# Reading an antibody interface on papaya calmodulin-like protein 39

The binder, an antibody Fv, covers a largely helical surface of calmodulin-like protein 39 from Carica papaya, where aromatic side chains lie among lysines and arginines. All structures and binding effects described here are computed, not measured.

Target: MPHMVGKKAPSPPKRPTEEDIKAALMKFDSNGDHRLSKEELKKAFSNLGALVPGFRSWRGMKLADDDGDGFVDENELPKLIKYVSSLGYAIKA

Starting binder: VH: QVQLKQSGPGLVQPSQSLSITCTVSGFSLTNNAVHWVRQSPGKGLEWLGLIYDKGKAVYSPAFISRLSISEDNSKSQVFFKMNSLQADDTAIYFCAREIPLRSYFGMDYWGQGTSVTVSS VL: DIVMTQSQKFMSTTVGDRVSITCKASQNVLDLVAWYQQKPGQSPKLLIYSASNRNTGVPDRFTGSGSGTDFTLTISNMQSEDLADYFCQQDLEPPLSTFGGGTKLEIK

Structure prediction before any mutation:
């Protein structure tokens, strides 16, 4: 049940690591080019359970795509990972 | 030279609809998000929704059942429509551009505001 | 929902003083916080975007700082034209984007 926010645990849930988040996002790098397009990112947010995956993807691209080329490459990925981390998704290792 | 100009003040009877047109200049709606925010003495500033990416909209959950945001990009206009107004919807309504800088957020240009009074 | 709390609703100050206005988020919002100035009868004016970046035309005496949950707007060398309401906003959760309740600066 990856899309439910995991803040209902009796004790603080363990946060997914940056590695866990990266893996969850990069599942959707369907052509293996080590970067995420807007559409791939939308699919990643949909898989995480985002209520508005299209906007999450659009905002995430705007936040992370520093050179405006329409892709988030490995150099840009840390900002995207922090954005996803703050949204509180539950991610299975 | 960036401007957002809103249609003028409104007096709305209870249960009627509010319509505001935000006409933008100095930037393109295809590449920019426009937010809607209202301000009232009792509730302060409340985010209502936005339009982005060729007419896609996001709404605050509190307003999603009665709010519609759309655009006509050829006329550089954003349309705000809210149904079923009640007295506590009396507020100043603003449109505002999300700052276009990549990796940065904030609303850098605001319309002048549309004062809306819902008479009882 | 992310609550933005400005604990001081009013602050009294004197021209030339240093003023710090605080804003606390109920959860981590990274640096996705904006600060606005609003004078009576006017629209809000963006001062600081992404926690610490001054918008074009904003005087150097305005400084934004903080990340995560604790954010501060500092006005050094307070001027009479800085008397206004100040609001913070988080924009991490756009469907739930929220503003602080505001801090009004007054002259002593």
């Amino acid at each position: 049940m990856p899309h439910m926010v995991g803040k209902k645990a009796p004790s603080p849930p363990k946060r997914p690591t940056e590695e866990d988040i990266k893996a969850a996002l990069m599942k959707f790098d369907s052509n293996g080019d080590h970067r995420l397009s807007k559409e791939e990112l939308k699919k990643a947010f949909s898989n995480l359970g985002a209520l508005v995956p299209g906007f999450r993807s659009w905002r995430g691209m705007k936040l992370a795509d520093d050179d405006g080329d329409g892709f988030v490459d490995e150099n840009e990925l840390p900002k995207l990972i922090k954005y996803v981390s703050s949204l509180g998704y539950a991610i299975k290792a | 030279q960036v401007q957002l100009k809103q249609s003028g003040p409104g007096l709305v009877q209870p249960s009627q609809s509010l319509s505001i047109t935000c006409t933008v200049s100095g930037f393109s709606l295809t590449n920019n998000a426009v937010h809607w925010v209202r301000q009232s003495p009792g509730k302060g500033l409340e985010w209502l929704g936005l339009i982005y990416d060729k007419g896609k909209a996001v709404y605050s959950p509190a307003f999603i059942s009665r709010l519609s945001i759309s655009e006509d990009n050829s006329k550089s206009q954003v349309f705000f429509k809210m149904n079923s107004l009640q007295a506590d919807d009396t507020a100043i309504y603003f449109c505002a551009r999300e700052i276009p800088l990549r990796s940065y957020f904030g609303m850098d240009y605001w319309g002048q505001g549309t004062s809306v009074t819902v008479s009882s | 929902d992310i609550v933005m709390t400005q604990s001081q609703k009013f602050m009294s100050t004197t021209v030339g003083d240093r003023v710090s206005i605080t804003c606390k988020a109920s959860q981590n919002v990274l640096d996705l916080v904006a600060w606005y100035q609003q004078k009576p009868g006017q629209s809000p004016k963006l001062l600081i975007y992404s926690a610490s970046n001054r918008n074009t035309g904003v005087p150097d005496r305005f400084t934004g700082s903080g990340s995560g949950t604790d954010f501060t707007l500092t006005i050094s060398n307070m001027q009479s034209e800085d008397l206004a309401d100040y609001f913070c906003q988080q924009d991490l959760e756009p469907p739930l984007s929220t503003f602080g309740g505001g801090t009004k600066l007054e002259i002593k």

Binder residues are marked HC (heavy chain) or LC (light chain), and unmarked residues belong to the target. Numbering is sequential along each chain. Each candidate is compared with the parent, the best design so far.

At the start, HC CDR-H2 lies against F55 and W58, while salt bridges reach K38, R56 and R59.

## HC H35W

HC H35, in CDR-H1, has no stable target contact. What does a larger ring do here?

Result: Predicted affinity holds level, and the parent stays. Tryptophan only grazes R59, probably too lightly to matter.

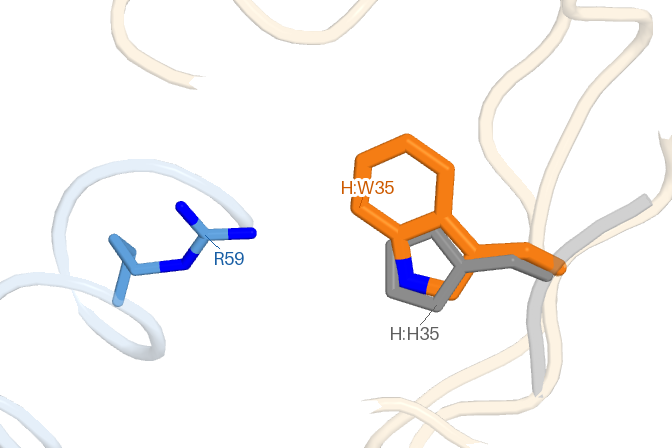
HC H35W beside R59, with the old side chain gray, the new one orange and target residues blue. Each close-up shows one of several predicted models, with close polar atoms joined by dashes; the text counts only contacts that most of the models share.

## HC L50P and LC P94E

HC L50 and LC P94 both rest against F55. What follows from proline at the first and glutamate at the second?

Result: Predicted affinity is unchanged, so neither is kept. HC P50 still meets F55, while LC E94 forms a salt bridge with R56, possibly offsetting its lost aromatic contact.

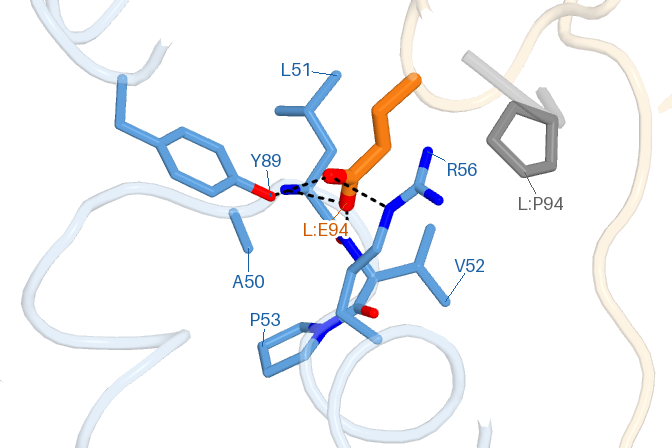
LC P94E near V52, R56 and Y89, with the old binder overlaid on the new pose.

## LC L30Y/E93F

LC L30 brushes S86, and LC E93 pairs with R56. How do two aromatics compare?

Result: The candidate is expected to bind about as well, and the parent stays. LC Y30 hydrogen-bonds to R15 and LC F93 meets Y89, perhaps compensating for the missing salt bridge.

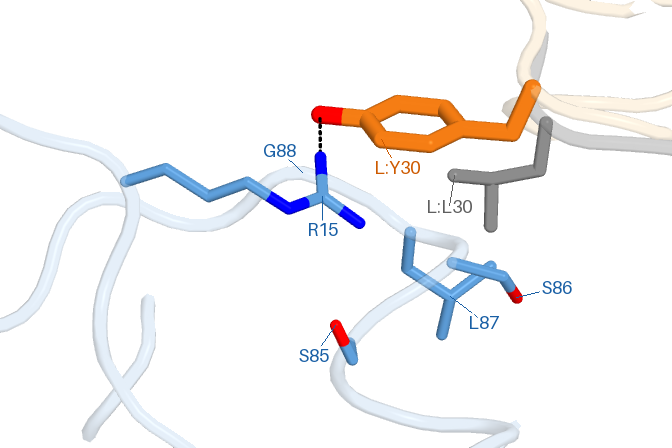
LC L30Y near R15, S86 and G88, with the old binder overlaid on the new pose.

## HC V58M

HC V58, in CDR-H2, leans on V52. What does methionine's longer reach bring?

Result: Predicted affinity stays put, as does the parent. Methionine also reaches F55, but the pose shifts and HC L50 and HC Y52 lose contacts with that residue, a seemingly even exchange.

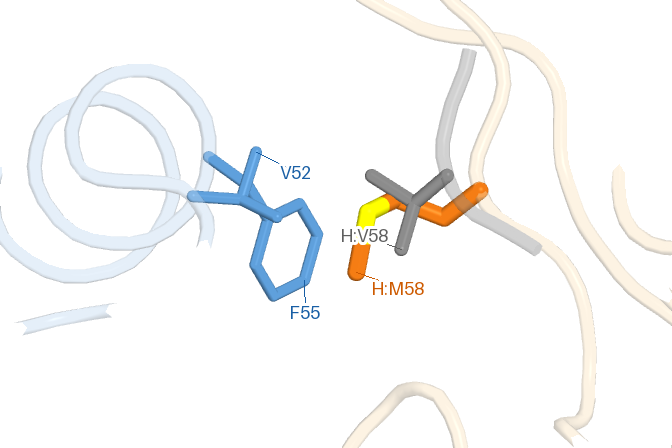
HC V58M beside V52 and F55.

## HC H35N

HC H35 has no lasting hold on the target. Does a smaller polar residue matter?

Result: Predicted affinity is again level, and the mutation is dropped. Asparagine makes no stable contact either, suggesting that this position contributes little.

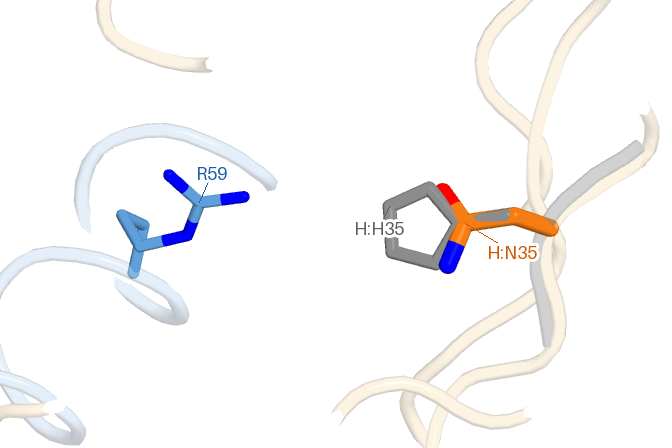
HC H35N with R59.

## HC N31S and LC L96S

Neither HC N31 in CDR-H1 nor LC L96 in CDR-L3 consistently touches the target. What happens when both become serine?

Result: Predicted affinity rises, and this candidate becomes the parent. Neither serine engages the target, but the pose shifts and CDR-H3 gains hydrogen bonds: HC R102 to the D66 backbone, HC S103 to K79, and the HC Y104 backbone to K62. The benefit looks indirect and cannot be assigned to either mutation alone.

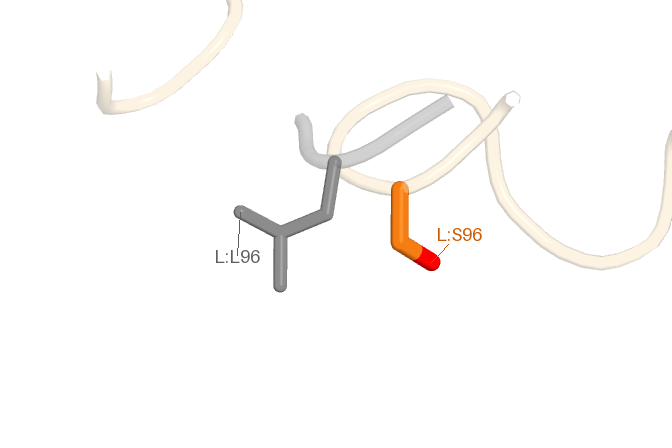
LC L96S, with no target residue close enough to draw.

## HC D53S

HC D53, in CDR-H2, forms a salt bridge with K38 and lies against W58. How does neutral serine fare?

Result: This is expected to be a weaker binder and is discarded. Serine only skims W58 and cannot supply the salt bridge, the likely cause. Several CDR-H3 contacts also disappear.

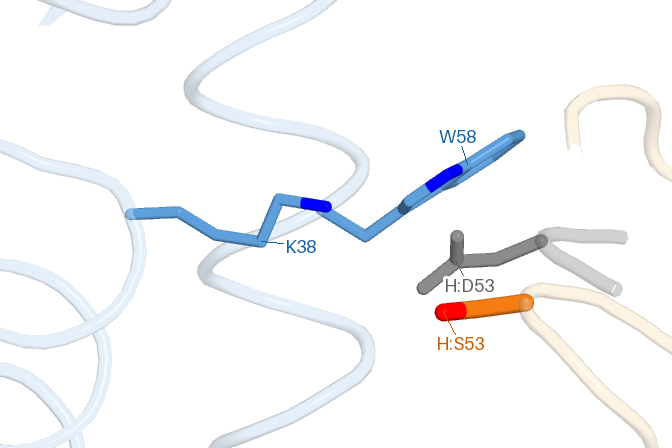
HC D53S beside K38 and W58.

## HC S103G

HC S103, in CDR-H3, hydrogen-bonds to D66, K79 and the backbones of K62 and L63. What does removing its side chain do?

Result: Predicted affinity hardly moves, and the parent stays. Glycine retains only the backbone-to-backbone bond with K62. The hydroxyl's bonds may add little because water can replace them.

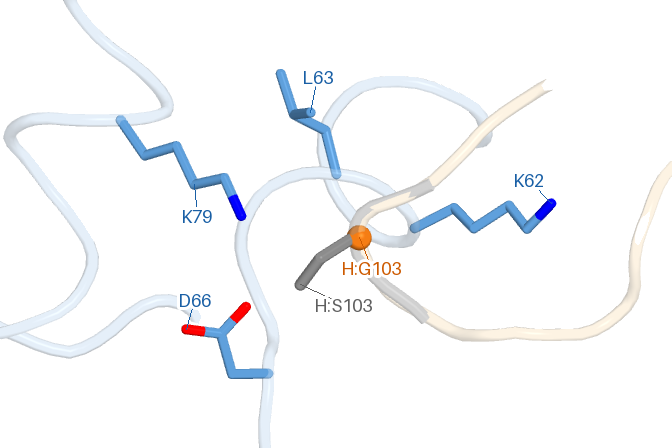
HC S103G among K62, L63, D66 and K79.

## LC E93D/P94V

LC E93 pairs with R56 and touches L87, while LC P94 sits against F55 and R59. What comes of a shorter acid beside a valine?

Result: Predicted affinity falls, so the pair is dropped. LC D93 keeps the salt bridge but not L87. LC V94 keeps F55 and bonds to R56 through its backbone, but leaves R59. Reduced packing may be responsible, though the mutations cannot be separated here.

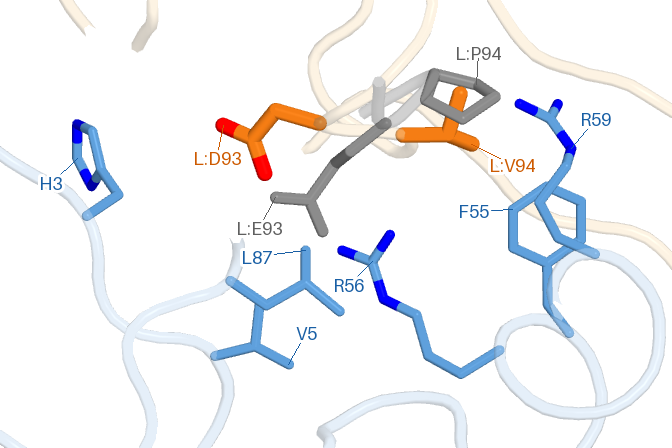
LC E93D/P94V near F55, R56, R59 and L87.

## LC Q27M

LC Q27, in CDR-L1, hydrogen-bonds to the S86 backbone. What if it becomes nonpolar methionine?

Result: The candidate is expected to be a weaker binder, and the parent remains. Methionine makes only glancing contact with S86. It lacks glutamine's amide, which probably helps secure this edge.

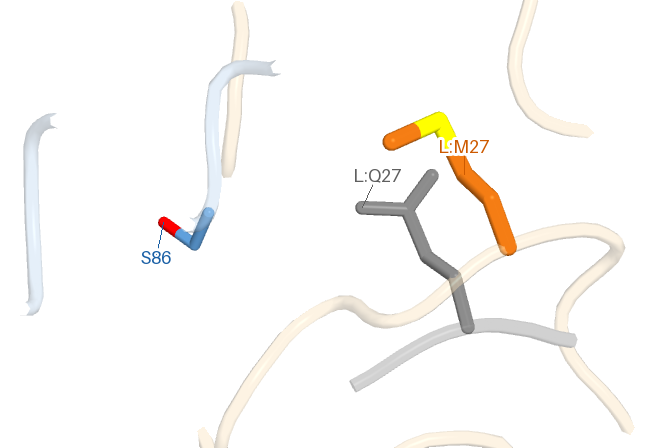
LC Q27M beside S86.

## HC F105W and LC E93Y

HC F105, in CDR-H3, nestles against R59, K62 and L63, while LC E93 engages R56 and L87. How do bulkier side chains fit?

Result: Predicted affinity falls sharply, and both are discarded. HC W105 retains only R59, LC Y93 scarcely reaches its partners, and CDR-H3 loses bonds to D66 and K79. An aromatic at LC 93 was tolerated earlier, which casts suspicion on the tryptophan without isolating it.

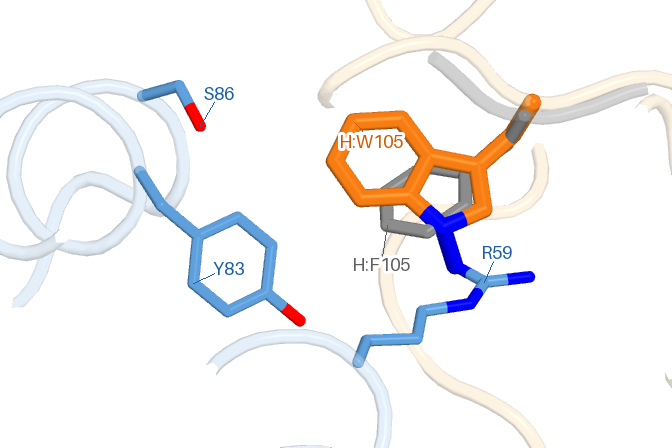
HC F105W near R59, Y83 and S86, with the old binder overlaid on the new pose.

## LC L92M

LC L92, in CDR-L3, rests on Y83 and S86. Is unbranched methionine equivalent?

Result: Predicted affinity falls, so leucine stays. Methionine touches the same residues, leaving no local explanation. CDR-H3 does lose bonds to K62, D66 and K79, hinting at a wider disturbance.

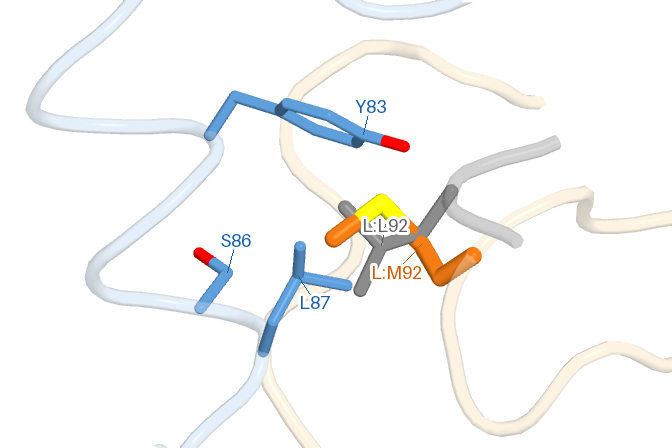
LC L92M beside Y83, S86 and L87.

## HC L101D

HC L101, in CDR-H3, just reaches K62. What does an acid do near this lysine?

Result: A weaker binder is expected, and the mutation is dropped. Aspartate finds no stable partner, the pose shifts, and HC E98 and HC I99 lose their bonds to K62. The new charge may unsettle the loop.

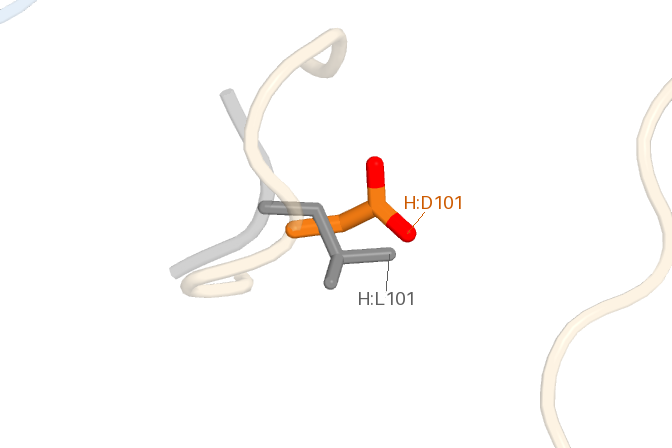
HC L101D, with the old binder overlaid on the new pose and no target residue close enough to draw.

## LC P95L

LC P95, in CDR-L3, lies against F55. What changes when its ring gives way to leucine?

Result: Predicted affinity rises, making this the new parent. Leucine still meets F55, and HC V58 gains contact with V52, although HC E98 loses its salt bridge to R59. A better hydrophobic fit around F55 is a plausible reason.

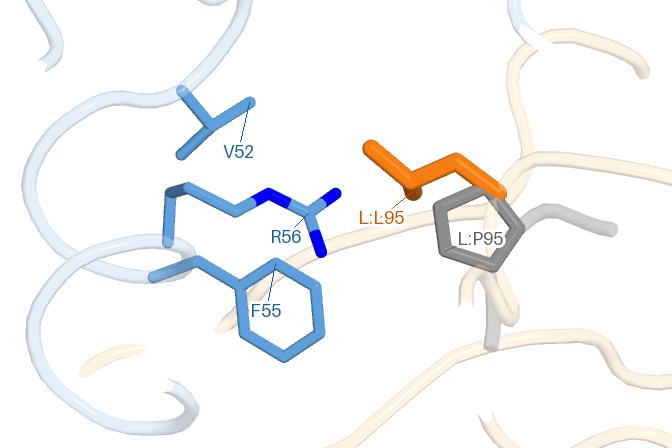
LC P95L near V52, F55 and R56.

## LC E93D

In this parent, LC E93 forms a salt bridge with R56. How does the shorter acid behave on its own?

Result: The candidate is expected to be a stronger binder and becomes the parent. Aspartate keeps the bridge and adds contact with L87, perhaps by seating the loop closer. The earlier decline with LC E93D may therefore reflect LC P94V, or the absence of LC P95L.

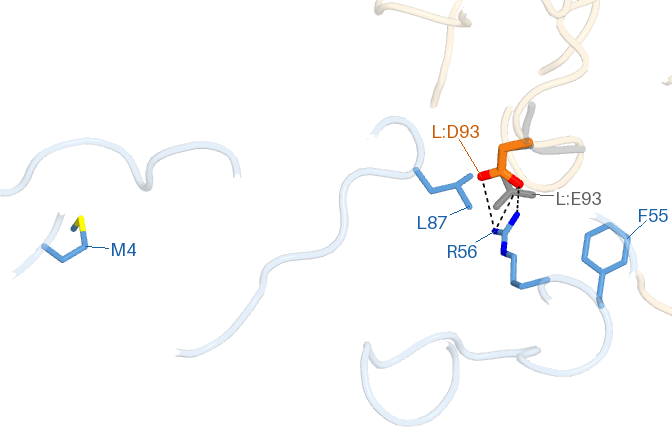
LC E93D near F55, R56 and L87.

## HC Y52T and LC L30R

HC Y52 lies against F55 and W58 and hydrogen-bonds to the F55 backbone. LC L30 touches K82 and S86. What do threonine and arginine make of these sites?

Result: Predicted affinity falls steeply, and the parent stays. The complex cannot be modelled reliably, so new contacts are unknown. Losing the tyrosine ring or placing a positive charge near K82 could each contribute.

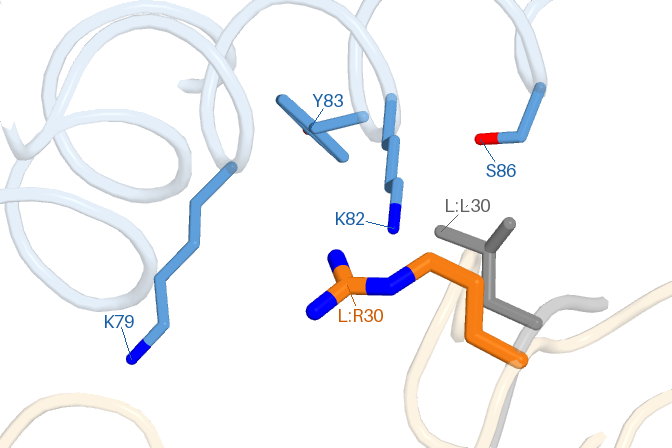
LC L30R near K79, K82, Y83 and S86, with the old binder overlaid on the new pose.

## What this target wants

The best design carries HC N31S and LC E93D/P95L/L96S. It is expected to be a far stronger binder than the start, and its interface is modelled with confidence.

Final binder: VH: QVQLKQSGPGLVQPSQSLSITCTVSGFSLTSNAVHWVRQSPGKGLEWLGLIYDKGKAVYSPAFISRLSISEDNSKSQVFFKMNSLQADDTAIYFCAREIPLRSYFGMDYWGQGTSVTVSS VL: DIVMTQSQKFMSTTVGDRVSITCKASQNVLDLVAWYQQKPGQSPKLLIYSASNRNTGVPDRFTGSGSGTDFTLTISNMQSEDLADYFCQQDLDPLSSTFGGGTKLEIK

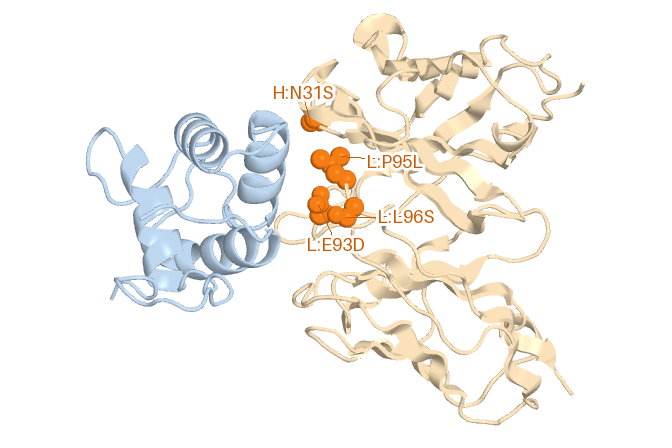
The whole final complex, with the target pale blue, the binder pale orange and side chains that differ from the start as orange spheres.

The predictions favor hydrophobic cover over F55 and W58, supplied by HC L50, HC Y52, HC V58, LC P94 and LC L95. They favor aspartates at HC 53 and LC 93, facing K38 and R56.

CDR-H3 holds K62 through backbone hydrogen bonds and the HC E98 salt bridge, with HC F105 against R59, K62 and L63. Near Y83 and S86, the models prefer leucine at LC 92 and a hydrogen-bonding amide at LC 27. The serines at HC 31 and LC 96 are favored as a pair, despite making no direct contact.

The predictions argue against removing the HC 53 charge, adding an acid at HC 101, or putting methionine at LC 27 or LC 92. The largest predicted losses come from HC F105W with LC E93Y, and HC Y52T with LC L30R, so both combinations are best avoided.